Q: How can an antibody grip a loop-rich surface crowded with charged and polar side chains, which water already solvates well? That is the problem at this site on an acetyltransferase from Cyanophyceae.

The target is: MYKIIKEVFKSRLERWFKSYIETYIEQYIKQYMFEGEFDEQIKNVILNHHLVYGDPQRLRLSKSCIVNNALFNLSSGNIYIGEDVFFGHNVSLITGTHDYNKLGKERMYDFPTEGNDILIEEGVWIASNVTVIGPCKIGKHSVVAAGAVVKDDVPSYHVVAGIPAKTIKEISTR

The starting antibody Fv is: VH: QVQLVQSGAEVKKPGASVKVSCKAFGYTLSKGPVHWVRQAPGQGLEWVGWINWYFGITNYAQKFQGRVTMTRDTSISTAYMELSRLRSDDTAVYYCARKDDKDSQRIIWGQGTMVTVSS VL: DIQMTQSPSSVSASVGDRVTIACRASESVDHFLNWYQQRPGKAPQLLIYAAEFLLSGVPSRFSGSGSGTDFTLTINSLQPEDFATYYCQQYARQRPTFGGGTKLEIK

Here is the predicted structure of the unmutated complex.
Amino acid sequence: MYKIIKEVFKSRLERWFKSYIETYIEQYIKQYMFEGEFDEQIKNVILNHHLVYGDPQRLRLSKSCIVNNALFNLSSGNIYIGEDVFFGHNVSLITGTHDYNKLGKERMYDFPTEGNDILIEEGVWIASNVTVIGPCKIGKHSVVAAGAVVKDDVPSYHVVAGIPAKTIKEISTR
Amino acid sequence: QVQLVQSGAEVKKPGASVKVSCKAFGYTLSKGPVHWVRQAPGQGLEWVGWINWYFGITNYAQKFQGRVTMTRDTSISTAYMELSRLRSDDTAVYYCARKDDKDSQRIIWGQGTMVTVSS
Amino acid sequence: DIQMTQSPSSVSASVGDRVTIACRASESVDHFLNWYQQRPGKAPQLLIYAAEFLLSGVPSRFSGSGSGTDFTLTINSLQPEDFATYYCQQYARQRPTFGGGTKLEIK
Repeated sequence: MYKIIKEVFKSRLERWFKSYIETYIEQYIKQYMFEGEFDEQIKNVILNHHLVYGDPQRLRLSKSCIVNNALFNLSSGNIYIGEDVFFGHNVSLITGTHDYNKLGKERMYDFPTEGNDILIEEGVWIASNVTVIGPCKIGKHSVVAAGAVVKDDVPSYHVVAGIPAKTIKEISTR
Repeated sequence: QVQLVQSGAEVKKPGASVKVSCKAFGYTLSKGPVHWVRQAPGQGLEWVGWINWYFGITNYAQKFQGRVTMTRDTSISTAYMELSRLRSDDTAVYYCARKDDKDSQRIIWGQGTMVTVSS
Repeated sequence: DIQMTQSPSSVSASVGDRVTIACRASESVDHFLNWYQQRPGKAPQLLIYAAEFLLSGVPSRFSGSGSGTDFTLTINSLQPEDFATYYCQQYARQRPTFGGGTKLEIK
């Protein structure tokens, strides 16, 4: 729209338009690009958006779950997250595996694309920096303590911790 | 050693339902899914869906969503596929298939079940 | 869903010939491609997985190559038992999809 009138007219009018346009554009750019809005969006993604590796259709998140920045590796199975499940930060759910009995390119290129599903039942709390390795079911209302590595099923109403995770407490139920 | 044996051929009218069974013989419950694949006469292979044996959770191809139900009965090592509101273009051989527990790259197929839908 | 396109849809060849079958994916499937052989009235049998690896017991005259979107199955020195229909199938996604098939007929 603003057609810069080529140098036909006094430079004074041109300088005024240039200054006006530059000020307006600069304010607009600062508001949207340079005054920390970009940094806040990146922080929000890093902290609050989960990452998916593999086919996203293999991930089923319940509406009420809170997974923060979890990594979902869907290479070798599906992941199902139940209602009222919540995670700390940096939780990894890993279905992916390779056959350690194969060598070279075969080990690298060939791996199971199914069978290592992970099911997190309703009400489970997974604390920060937990790794869950499929196939695995974590029973309802159980708690996985920070830093644990879960490779086996966890019964409902249990607290597990450690590497590999083991039951340290049962949660009182009615 | 594992064999998948499917139920026999069926003839149905449009609008009816069919339930095909797939029984595993030769041992051991597996955690992997059971897939269902169909093939119309003279046509190619078409994936219908799978049921996760361990959890009983299903995934269906988009075109079958709402018409297919897959179930399993772990006590008799049998998977089922039920297709409702049958149409003439559902006429096909229906196969069940799964990966071998011992060799994940080996696929075990059922013998196929012919389902014919005709007026 | 990923569309798999096979070509040719059919081929006539003689025993001893070399045949190449192409398969193209609508988006990258990396190396996650199977090749199946199906004889009339039989269930499909897996020949090649991960684009290039022969199943145990598959004759060495079969080979596969490719990655990403473009793949080939090659049969060197056709034998009478090789006259069948061949399917490619991607398993990179949750919903696997098959190519339309290539019918290999004796001439």

A: All structures and binding changes here are computed predictions, not measurements. H: and L: mark the heavy and light chains, and target residues carry no prefix. Numbering runs sequentially along each chain, following no antibody scheme. Each variant is compared with its parent, the best design so far.

Q: What does H:S104Y do in CDR-H3?

A: The starting design has no reliable placement on the target, so H:Ser104 has no contacts to assign. The mutation is predicted to improve binding greatly and is carried forward. H:Tyr104 lies against Thr97, Asp99, Phe111 and Pro112. Its broad ring probably supplies a packing surface that serine cannot.

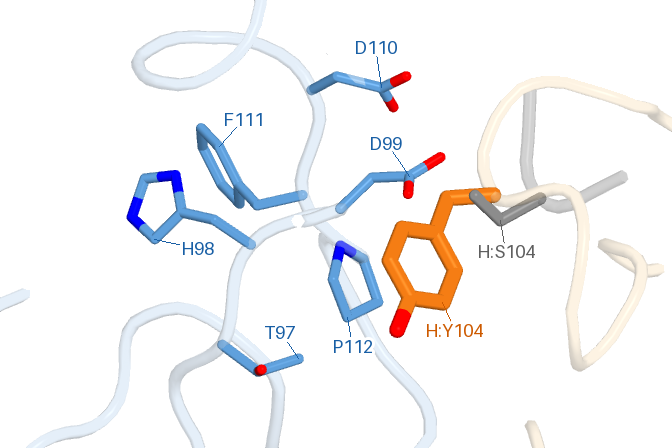
H:S104Y, with the old side chain gray, the new one orange, and target residues Thr97, His98, Asp99, Asp110, Phe111 and Pro112 blue. Here and below, any dashes link polar atoms that lie close in one sampled model; a bond that most other predictions lack is treated as absent in the text.

Q: And H:N52T + L:Y49L?

A: H:Asn52 in CDR-H2 hydrogen-bonds to Asp117. The framework residue L:Tyr49 hydrogen-bonds to Glu106 and rests against it and Asp110. Predicted binding is severely impaired, so the parent stays. No convincing complex emerges, perhaps because both bonds to carboxylates are disrupted, though neither mutation can be singled out.

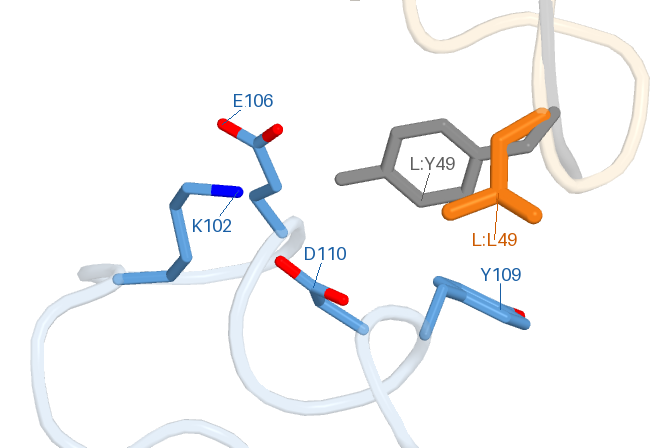
L:Y49L, overlaid on the parent's pose, with target Lys102, Glu106, Tyr109 and Asp110.

Q: What about H:P33S + L:F32Y?

A: H:Pro33 in CDR-H1 contacts Glu114, and L:Phe32 in CDR-L1 contacts Phe111. The pair is predicted to impair binding and is dropped. Tyrosine still meets Phe111, but serine only grazes Glu114, and several other contacts shift. Losing proline's packing or rigidity could be responsible, as could the hydroxyl added to the ring.

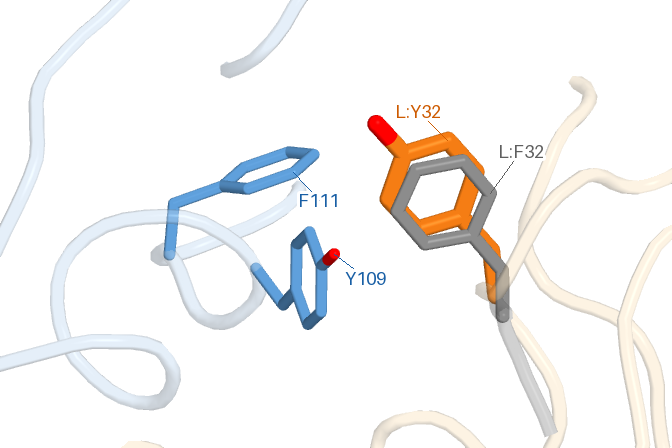
L:F32Y beside target Tyr109 and Phe111.

Q: How does H:K99I fare?

A: H:Lys99 in CDR-H3 hydrogen-bonds to Thr113 and lies along Glu114. Isoleucine is expected to impair binding, so lysine stays. The Glu114 contact survives, but a hydrocarbon side chain cannot make the hydrogen bond, which may explain the cost. H:Trp50, H:Tyr104 and H:Gln105 also lose contacts.

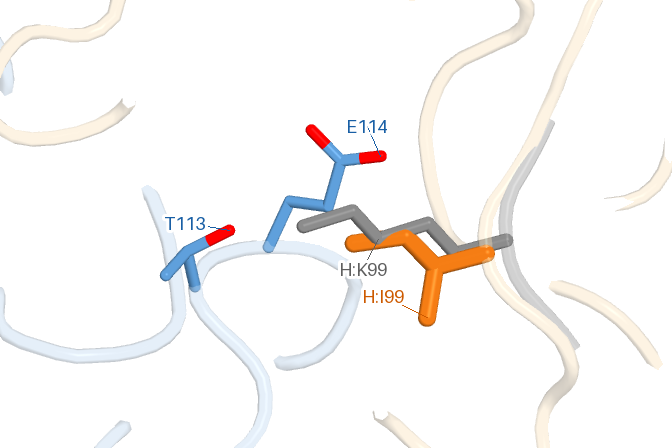
H:K99I with target Thr113 and Glu114.

Q: What happens with H:Q105R + L:Q94V?

A: H:Gln105 in CDR-H3 hydrogen-bonds to Asp110 and the Phe111 backbone. L:Gln94 in CDR-L3 touches Arg58, bonds to the Gln57 backbone, and uses its own backbone to bond to Asp55. Predicted binding improves greatly, making this the parent.

H:Arg105 forms salt bridges with Asp99 and Asp110, although it also presses against positively charged Lys102. L:Val94 keeps the Asp55 bond and nestles against Gln57 and Arg58. Elsewhere, the H:Thr58 backbone gains a bond to Arg60 and H:Tyr104 gains one to Asp110, while H:Lys99 loses its bond to Thr113. Charge pairing and compact packing may both contribute, but their shares cannot be separated.

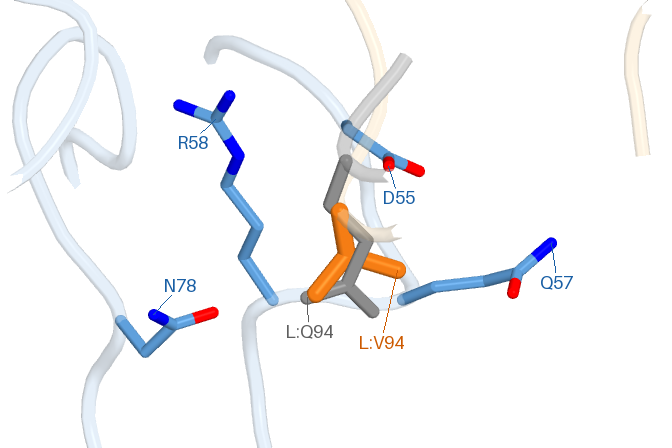
L:Q94V among target Asp55, Gln57, Arg58 and Asn78.

Q: And H:Y104F + L:F53M?

A: H:Tyr104 hydrogen-bonds to Asp110 and packs against it, Phe111 and Pro112. L:Phe53 in CDR-L2 rests on Glu106. The combination is predicted to impair binding and is set aside. Both replacements keep their packing partners, but the hydroxyl's bond disappears, along with the H:Arg105 bridge to Asp99 and the L:Tyr49 bond to Glu106. Either mutation might be unsettling these nearby polar contacts.

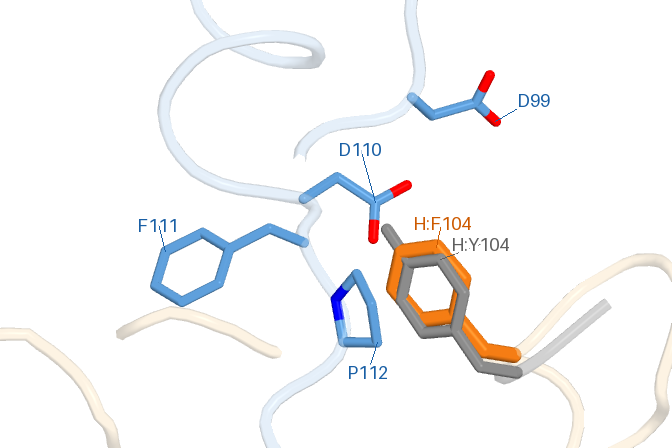
H:Y104F with target Asp99, Asp110, Phe111 and Pro112.

Q: What does L:V94L do?

A: L:Val94 sits against Gln57 and Arg58, its backbone bonded to Asp55. Leucine impairs modelled binding, so valine remains. The local contacts persist, yet H:Phe55 loses touch with Ile118 and H:Thr58 loses its Arg60 bond. The longer side chain may nudge the whole antibody.

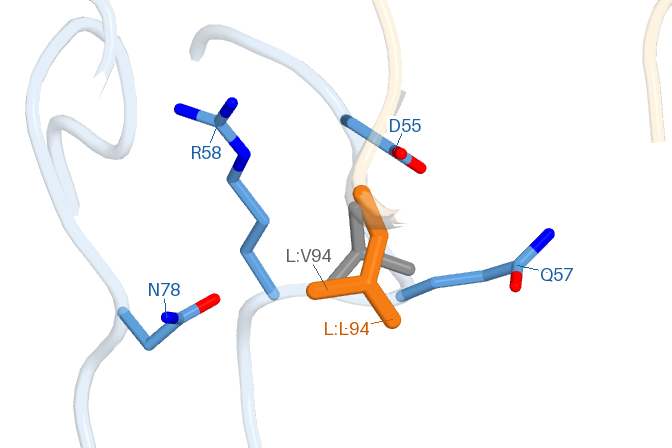
L:V94L near target Asp55, Gln57, Arg58 and Asn78.

Q: How about H:H35R + L:H31S?

A: H:His35 in CDR-H1 touches and hydrogen-bonds to Glu114, while L:His31 in CDR-L1 leans on Tyr109. The pair is predicted to impair binding sharply and is discarded. No dependable pose remains. Arginine may be too long despite its complementary charge, or serine too small to cover Tyr109.

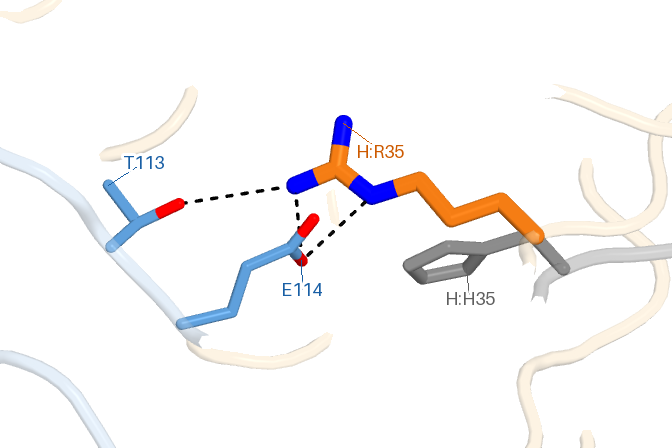
H:H35R with target Thr113 and Glu114.

Q: What comes of H:Y54K + H:K99N?

A: H:Tyr54 in CDR-H2 hydrogen-bonds to Asp153, and H:Lys99 now only lies against Glu114. Predicted binding is about unchanged, and the parent stays. H:Lys54 makes a salt bridge to Asp153, while H:Asn99 scarcely reaches Glu114. A gain may offset a loss, or H:Lys99 may matter less without its Thr113 bond.

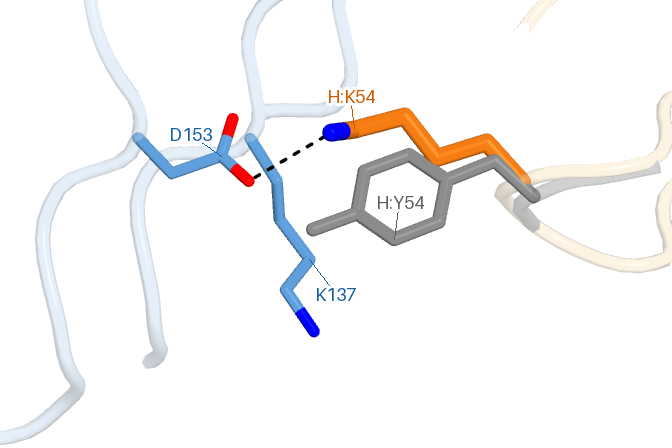
H:Y54K beside target Lys137 and Asp153.

Q: And H:G32Y?

A: H:Gly32 in CDR-H1 just brushes Gly115. Tyrosine is predicted to improve binding and joins the parent. It covers Glu114 and Gly115, neighbouring H:Lys31 gains contact with Gly115 and a hydrogen bond to Asn116, and H:Lys99 forms a salt bridge with Glu114. The ring probably fills unused space and settles the antibody against this loop, although H:Tyr54 loses its Asp153 bond.

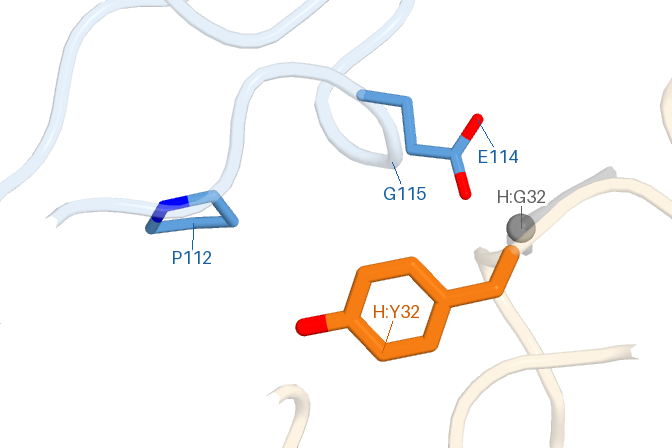
H:G32Y with target Pro112, Glu114 and Gly115.

Q: What is the effect of H:W50S?

A: H:Trp50 in CDR-H2 rests against Asn78. Computed binding is impaired, so tryptophan is retained. Serine makes no lasting target contact, and the backbone bonds from L:Tyr91 to Thr113 and L:Ala92 to Arg58 vanish, though H:Asn59 gains a bond to Arg60. The bulky indole may also brace CDR-L3.

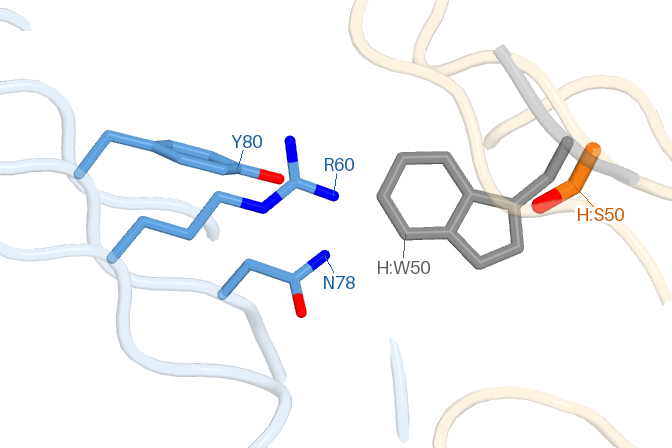
H:W50S with target Arg60, Asn78 and Tyr80.

Q: What about L:A92L?

A: L:Ala92 in CDR-L3 hydrogen-bonds to Arg58 through its backbone. Leucine leaves predicted binding essentially level and is not adopted. The bond persists, and the larger side chain finds no new partner, which probably explains the indifference.

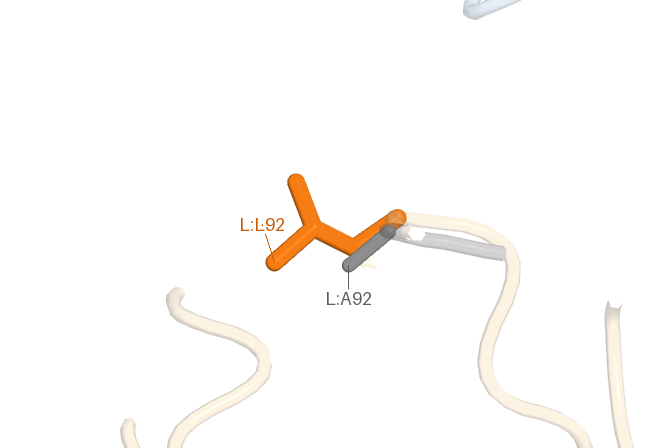
L:A92L, with no target residue near enough to draw.

Q: How does H:Y104F behave alone?

A: H:Tyr104 still bonds to Asp110 and lies against it, Phe111 and Pro112. Binding is predicted to stay about the same, and the parent keeps tyrosine. Phenylalanine preserves the packing without the hydrogen bond, suggesting that the ring matters most. That casts suspicion on L:F53M, or the combination, in the earlier pair, although the parent has since changed.

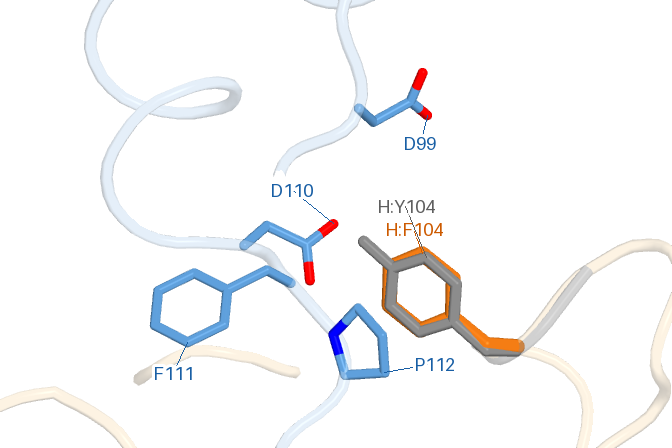
H:Y104F among target Asp99, Asp110, Phe111 and Pro112.

Q: And L:R93W?

A: L:Arg93 in CDR-L3 lies against Asp55. Tryptophan is predicted to impair binding and is left out. It touches Asp55 too, so the contacts do not explain the difference.

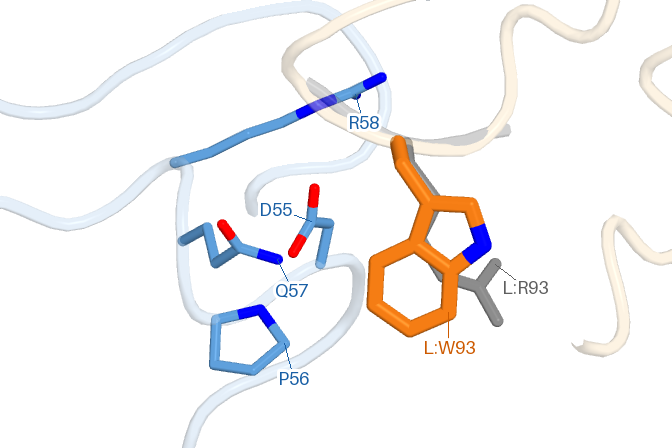
L:R93W with target Asp55, Pro56, Gln57 and Arg58.

Q: Which design comes out best overall?

A: The one carrying H:G32Y + H:S104Y + H:Q105R + L:Q94V. Its interface is confidently modelled, and its predicted binding is greatly improved over the start.

Its sequence is: VH: QVQLVQSGAEVKKPGASVKVSCKAFGYTLSKYPVHWVRQAPGQGLEWVGWINWYFGITNYAQKFQGRVTMTRDTSISTAYMELSRLRSDDTAVYYCARKDDKDYRRIIWGQGTMVTVSS VL: DIQMTQSPSSVSASVGDRVTIACRASESVDHFLNWYQQRPGKAPQLLIYAAEFLLSGVPSRFSGSGSGTDFTLTINSLQPEDFATYYCQQYARVRPTFGGGTKLEIK

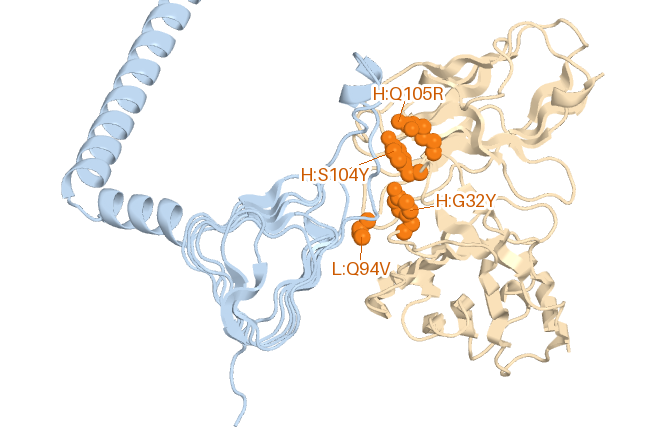
The whole final complex, with the target pale blue, the binder pale orange, and side chains that differ from the start as orange spheres.

Q: So what does this target want from a binder?

A: The predictions favor aromatic rings along the target loop from Asp110 to Gly115: tyrosine or phenylalanine at H:104, and tyrosine at H:32. As a pair, they favor H:Arg105 between Asp99 and Asp110 and compact L:Val94 against Gln57 and Arg58. They also favor keeping bulky H:Trp50, lysine over isoleucine at H:99, and arginine over tryptophan at L:93.

H:His35, H:Asn52 and L:Tyr49 hydrogen-bond to target carboxylates and look worth preserving, though that evidence comes only from paired mutations. Bulk alone is not enough, since leucine adds nothing at L:92 and impairs predicted binding at L:94. The favored designs avoid shrinking H:50 or swapping polar partners of this charged surface indiscriminately for hydrocarbon, and place rings where they can lie against the loop.